# Designing a minibinder against an Lrp/AsnC ligand binding domain

The target is an Lrp/AsnC ligand binding domain-containing protein from *Odinarchaeota yellowstonii*, and the sequence used may represent a single domain of it. The site is a face formed by β-strands and their adjoining loops. The binder is a 74-residue minibinder. All structures and effects on binding described here are computed predictions rather than measurements.

Target sequence: MTVVFMLVEVETGRIHDVLEKMKLIEGVKELYAITGPYDIIAKVSAKDMETVKNIVEKIHGIDGIVRTLSSIVLPF

Starting binder sequence: SKTVDAAIIERNGKEVSFYSDDDPDSDILLALLQKFIATGEEEEIKELDDATVTFSRVKIGEFTFYIGRMEKKN

Predicted starting complex, target first:
């Protein structure tokens, strides 16, 4: 299993819309609305890094996202 | 304006990952982020002559996310 955390910045007023779209993506395991310079932290996991990268790219393509930042976490 | 981001991720108090933009200001931002970590505060906004720097701390289970952003002024 490969785990990545994503930090997601969303356009003002779009957080709920983006969260709902992210919930539908297989491999998005946990979603947290947060304060500070980013609006969402997502835990993304799949069996390998190529699959995780594809999920991250799907997330990045959601309308309403301004910026994303991904950081790889070591295996469990 | 220019935005530079950095993050440090800890697991049970030990750094396990980090992120910084590929930018000359990233070293400065990371140094300031380390100082923020030492404060124990949840958030901080620091006004510099040519930038606004924003820090936050988010705890999710065994992970702590320290997030920094430097926004350069014109």
């Amino acid at each position: 299993m490969t785990v990545v955390f994503m930090l997601v910045e969303v356009e003002t007023g779009r957080i709920h819309d983006v969260l709902e779209k992210m919930k539908l993506i297989e491999g998005v395991k946990e979603l947290y609305a947060i304060t500070g310079p980013y609006d969402i932290i997502a835990k993304v996991s799949a069996k390998d890094m190529e699959t995780v990268k594809n999920i991250v790219e799907k997330i990045h393509g959601i309308d309403g996202i301004v910026r994303t930042l991904s950081s790889i976490v070591l295996p469990f | 304006s220019k935005t530079v981001d950095a993050a440090i991720i800890e697991r049970n108090g030990k750094e396990v990952s980090f992120y910084s933009d590929d930018d000359p200001d990233s070293d400065i931002l990371l140094a300031l982020l380390q100082k923020f970590i030492a404060t124990g505060e949840e958030e901080e906004i620091k006004e510099l002559d040519d930038a606004t720097v924003t820090f936050s701390r988010v705890k999710i289970g065994e992970f702590t996310f320290y997030i920094g952003r430097m926004e350069k002024k014109n």

Each step introduces mutations into the best design so far and is judged against it.

## The target's Thr35 loop and neighbouring strands

The first step combines S56K and I67V. Binder Ser56 only grazes target Thr35, Gly36 and Pro37, while Ile67 packs against target Leu7, Pro37 and Tyr38. If these mutations are made, binding is predicted to be poorer. Lys56 forms a hydrogen bond to target Thr35, but binder Glu43 loses its own, and Val67 no longer reaches Pro37. The shorter valine may leave this patch underfilled, although its effect is not isolated.

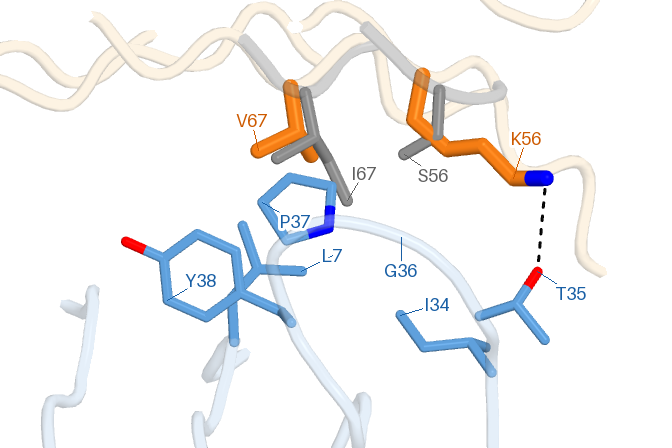
I67V and S56K near target Leu7, Thr35, Pro37 and Tyr38, with old side chains in gray, new ones in orange and target residues in blue. The close-ups each come from a single predicted structure, whose polar contacts are dashed; the text follows the consensus of the predictions, so the two can differ.

Next, S56Q accompanies F65V, which replaces a ring resting on target Phe5 and Ile41. Relative to the best design so far, still the starting one, predicted binding deteriorates sharply. No reliable binding arrangement emerges, so new contacts cannot be described. Valine plausibly offers too little surface to cover these hydrophobic residues.

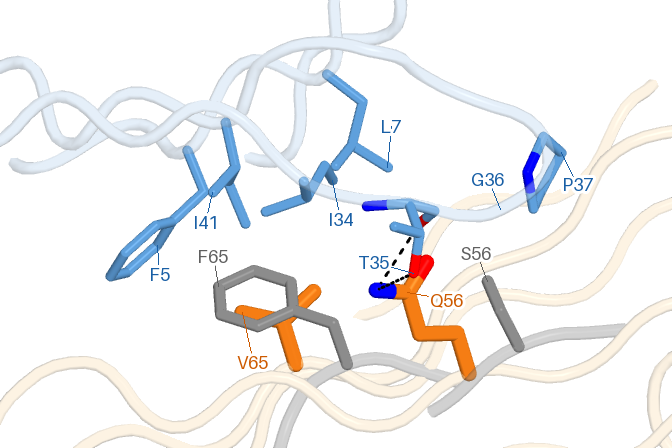
S56Q and F65V beside target Phe5, Thr35, Pro37 and Ile41.

V58I enlarges a binder residue lying against target Ile34 and Ile41, and F65Y adds a hydroxyl to the ring on target Phe5 and Ile41. With both introduced, the computed affinity falls steeply, and the binder's placement becomes uncertain. Both mutations add bulk near Ile41, so crowding is a possible cause, as is burial of the hydroxyl without a partner.

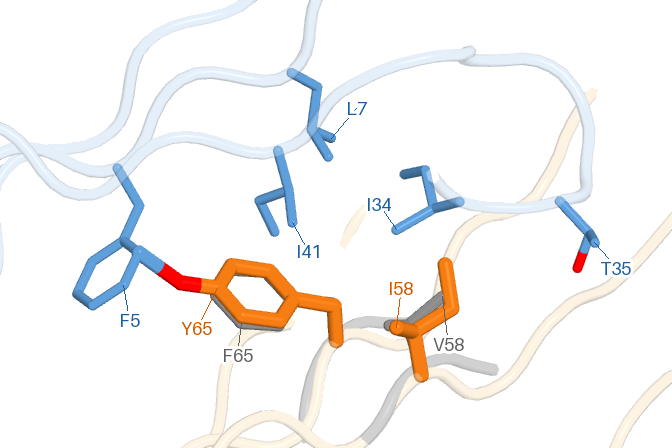
F65Y and V58I near target Phe5, Ile34 and Ile41.

The following step pairs S56F with R69S. Binder Arg69 forms a salt bridge with target Glu9 and packs on Pro37, though it lies near the like-charged target Arg67. When these mutations are put into the binder, predicted affinity falls. Phe56 covers target Thr35, Gly36 and Pro37, and Ser69 still touches Pro37. However, the salt bridge disappears, along with the binder's Glu43 hydrogen bond to Thr35 and its Ile67 contact with Pro37. The added packing apparently fails to repay these losses.

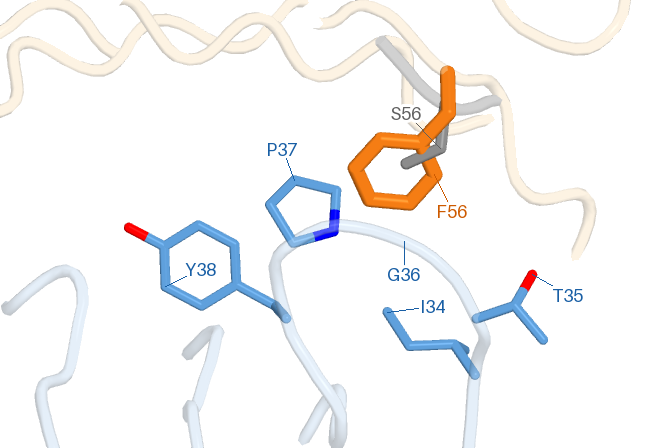
S56F beside target Thr35, Gly36 and Pro37.

## Across the target's sheet, from Tyr32 to Tyr38

D5Q, F18G, F63L and F65V are tested together. Binder Asp5 packs against and hydrogen-bonds to target Tyr38 and pairs with target Arg67. Phe18 skims target Ser71, while Phe63 and Phe65 both rest on target Phe5. Introduced together, the mutations give a severely compromised predicted affinity, with no dependable model of the complex. Stripping both rings from Phe5 is a reasonable suspect, but the individual effects cannot be separated.

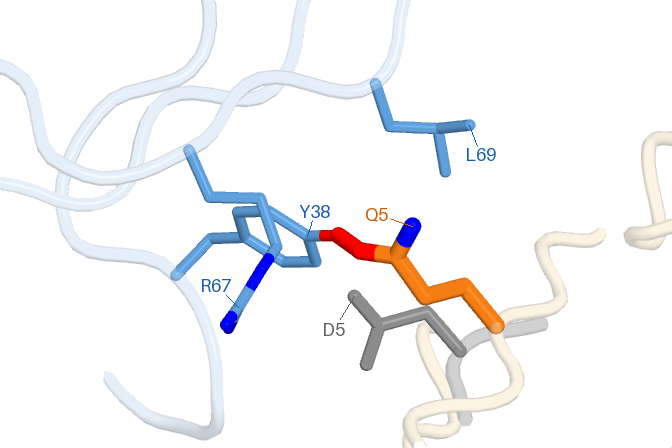
D5Q near target Tyr38, Arg67 and Leu69.

S56N is then combined with I60V, which shortens a side chain spanning target Tyr32 and Ile41. If these mutations are made, modelled binding is likely to be poorer. Val60 keeps only Tyr32, and Asn56 merely brushes target Gly36 and Pro37. Binder Glu43 again loses its bond to Thr35, and Ile67 its contact with Pro37. The interface seems to give up packing with little in return.

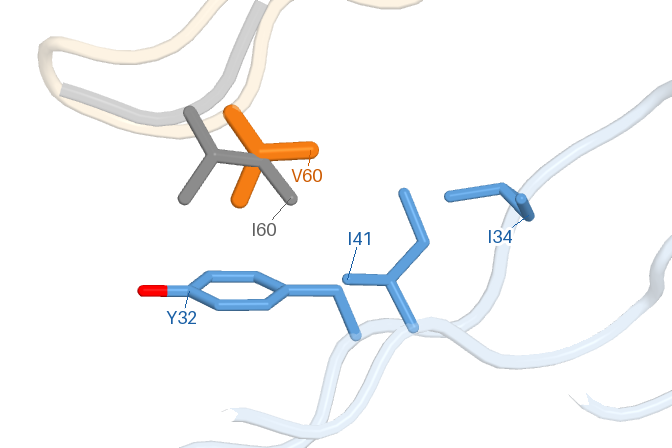
I60V beside target Tyr32, Ile34 and Ile41.

F18Q and F63R replace the binder rings that skim target Ser71 and pack on target Phe5, respectively. Relative to the best design so far, predicted binding deteriorates greatly, and the binder finds no well-defined position. A charged arginine is probably a poor partner for Phe5, though a contribution from Gln18 cannot be excluded.

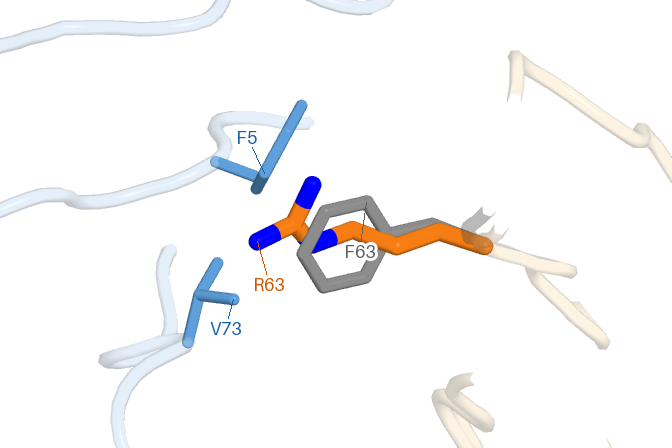
F63R near target Phe5 and Val73.

## Around the target's Leu7

A7M extends a binder alanine that scarcely reaches target Leu7, and I67R replaces the isoleucine on target Leu7, Pro37 and Tyr38. With these introduced, the computed affinity drops sharply. No trustworthy structure is available to explain this, but placing a charge in a largely nonpolar patch is likely to be costly.

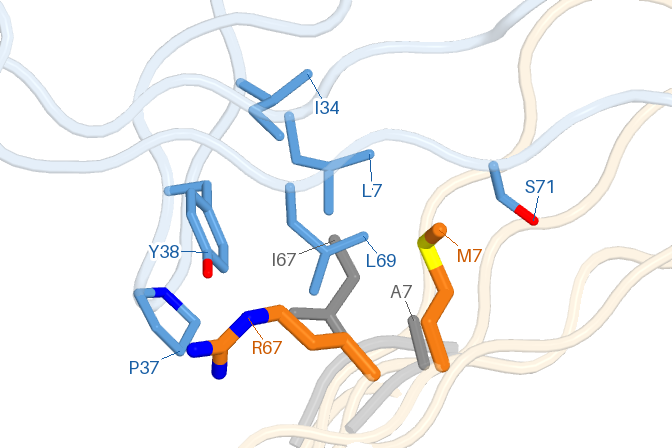
I67R and A7M near target Leu7, Pro37, Tyr38 and Leu69.

F65Y returns with I67K, altering the binder residues that together cover target Phe5, Ile41, Leu7, Pro37 and Tyr38. When both are put into the binder, predicted affinity falls far, again without a credible complex. Each mutation brings a polar group into hydrophobic packing, and either could be responsible.

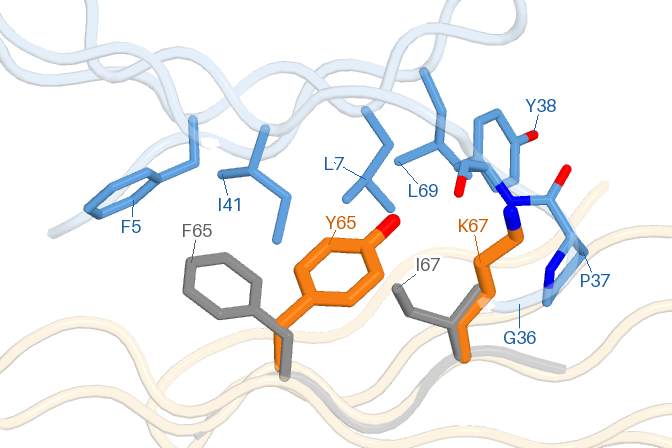
I67K and F65Y, with the variant laid onto the earlier design's pose, near target Phe5, Leu7, Tyr38 and Ile41.

## The target's Arg67 to Leu74 stretch

D5L removes the binder carboxylate that engages target Tyr38 and Arg67. Its partner, S17Y, replaces a serine hydrogen-bonded to target Ser71 and the backbone of Ile72. Introduced together, they give a badly compromised predicted affinity and no convincing placement. The larger side chains may be hard to accommodate, but this remains conjecture.

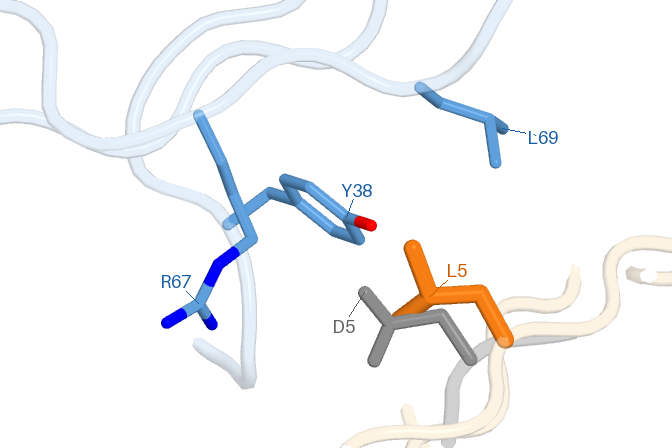
D5L near target Tyr38, Arg67 and Leu69.

T3E changes a binder threonine packed on target Arg67, while S17M replaces the same hydrogen-bonding serine. If these mutations are made, binding is expected to be comparable, and the starting design is retained. Glu3 forms a salt bridge with Arg67 but approaches the like-charged target Glu9. Met17 trades the hydrogen bonds for packing on target Ile72. Gains and losses may cancel, and the serine's bonds appear dispensable.

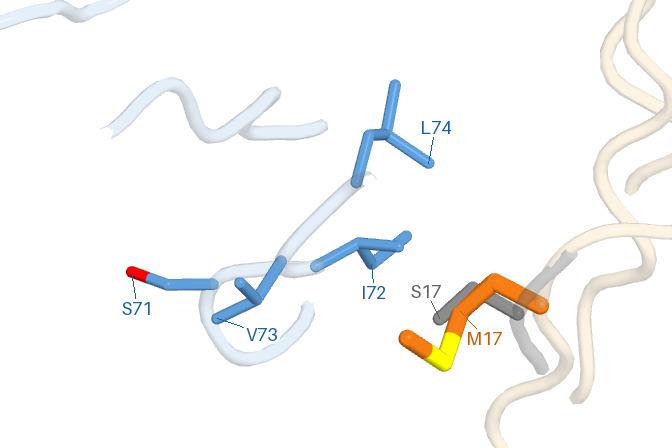
S17M beside target Ser71, Ile72, Val73 and Leu74.

A7L and F18A alter binder residues in only marginal contact with target Leu7 and Ser71, respectively. Relative to the best design so far, predicted binding improves, and both are carried forward. The binder's new Leu7 packs against target Leu7 and Leu69, and binder Ile9 now meets target Phe5. Ala18 makes no lasting contact. Leucine probably fills spare hydrophobic space, while removing the ring may let the binder settle closer. The earlier losses with Met7, Gly18 and Gln18 all involved other mutations, so they need not conflict with this reading.

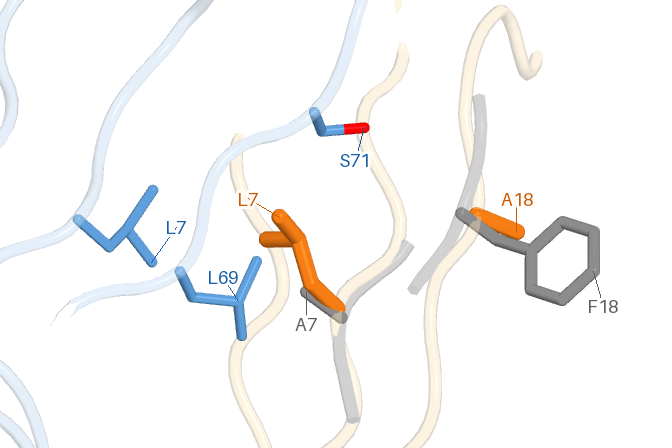
A7L and F18A near target Leu7, Leu69 and Ser71.

## The charged margins at the target's Arg67, Glu9 and Glu30

On this new background, T3I replaces the threonine on target Arg67, and G61K replaces a loop glycine with no persistent target contact. With these introduced, the computed affinity rises, and this becomes the best design so far. Ile3 still packs on Arg67, Lys61 forms a salt bridge with target Glu30, and binder Val16 gains a backbone-to-backbone hydrogen bond with target Leu74. The new charge pair is an attractive explanation, although either mutation may contribute.

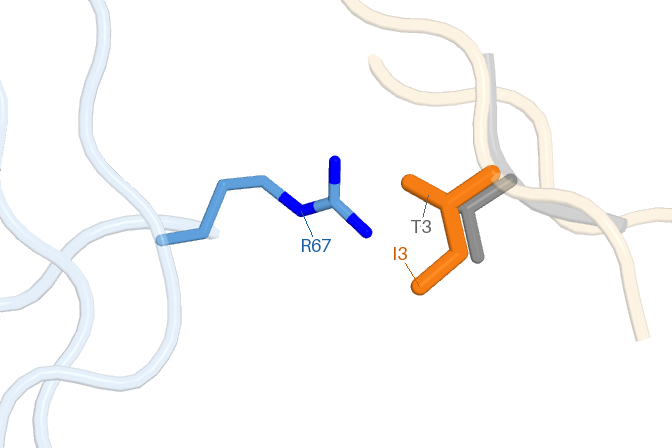
T3I beside target Arg67.

K61Y and R69N replace the binder residues that form salt bridges with target Glu30 and Glu9. When they are put into the binder, predicted affinity falls steeply. Tyr61 packs on target Tyr32 and Asn69 on target Pro37, but both bridges are gone. Together with the earlier step containing R69S, this suggests that neutral packing is a poor substitute for charge pairing at these margins.

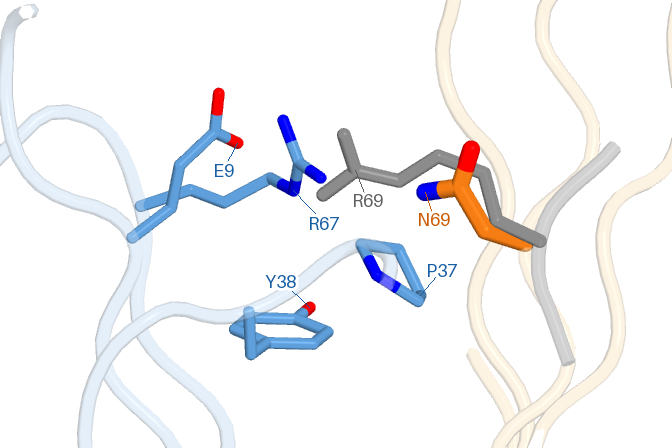
R69N near target Glu9, Pro37, Tyr38 and Arg67.

D5A trims the aspartate engaging target Tyr38 and Arg67, and Y19E replaces a ring packed on target Leu69. Introduced together, they give a predicted affinity that is roughly conserved, and neither is kept. Ala5 still touches Tyr38, Glu19 lies against target Ser71, and binder Arg69 gains packing on Tyr38. Meanwhile, binder Leu7 loses target Leu69 and binder Ile60 loses target Ile41. The contacts do not readily explain this tolerance, but it suggests that losing Asp5's polar bonds does not by itself account for the earlier losses with D5Q and D5L.

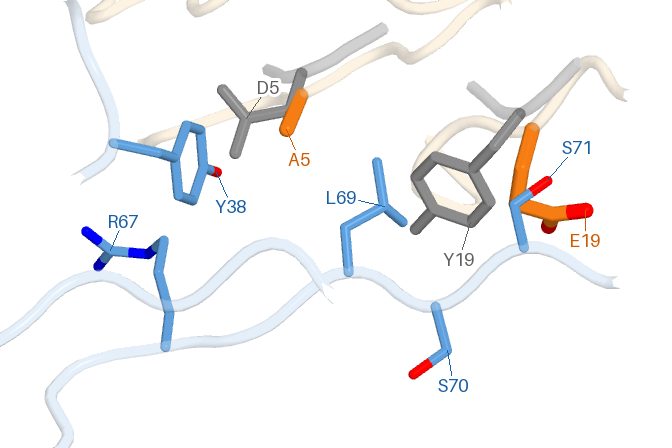
D5A and Y19E near target Tyr38, Arg67, Leu69 and Ser71.

## The target's Phe5, Thr35 and Ser71

S17G, T39S, S56K and F63Y are introduced together. Binder Ser17 hydrogen-bonds to target Ser71 and Ile72, Thr39 sits in the helix without stable target contact, Ser56 grazes the target's Thr35 loop, and Phe63 rests on target Phe5. If these mutations are made, binding is predicted to be better, and all four are kept. Gly17 makes only faint contact, but neighbouring Ala18 gains a backbone hydrogen bond to Ser71. Lys56 packs on and hydrogen-bonds to Thr35, Tyr63 preserves the packing on Phe5, and Ser39 still has no steady contact. No single mutation can be credited. Since S56K also appeared in the first step, that loss may owe more to I67V or to the different background.

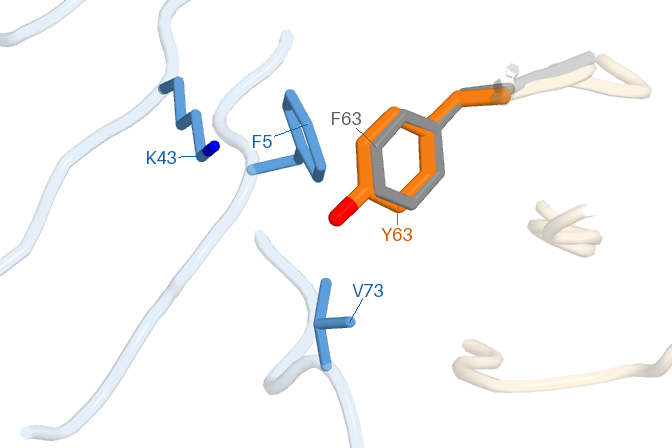
F63Y near target Phe5, Lys43 and Val73.

## The complete interface

This design is the best overall, carrying T3I, A7L, S17G, F18A, T39S, S56K, G61K and F63Y. Its interface is modelled with confidence, and its predicted binding is far better than that of the starting design.

Final binder sequence: SKIVDALIIERNGKEVGAYSDDDPDSDILLALLQKFIASGEEEEIKELDDATVTFKRVKIKEYTFYIGRMEKKN

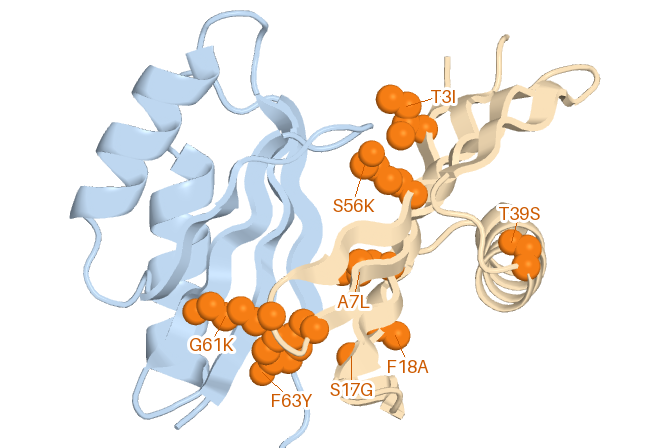
The whole final complex, with the target in pale blue, the binder in pale orange and side chains that differ from the start as orange spheres.

Because mutations were always tested in groups, the preferences at individual positions are inferences. The predictions favor a well-filled hydrophobic centre. On the binder, this means phenylalanine at 65 over target Phe5 and Ile41, an aromatic ring at 63 against Phe5, isoleucine at 67 over target Leu7, Pro37 and Tyr38, and leucine at 7 against target Leu7 and Leu69. Binder Val58 and Ile60 extend this packing to target Ile34 and Tyr32.

At the margins, the predictions favor positive binder residues at 61 and 69, facing target Glu30 and Glu9, and accommodate lysine at 56 beside target Thr35. Small residues at binder positions 17 and 18 go with backbone hydrogen bonding along the target's Ser71 to Leu74 stretch. Binder positions 3, 5 and 19 appear more forgiving, although both variants with a larger residue at 5 fare badly.

The changes to avoid, on these predictions, are shortening the hydrophobic binder residues at 60, 63, 65 or 67, placing a positive charge at 63 or 67, adding a hydroxyl at 65, and giving up the salt bridges to the target's glutamates.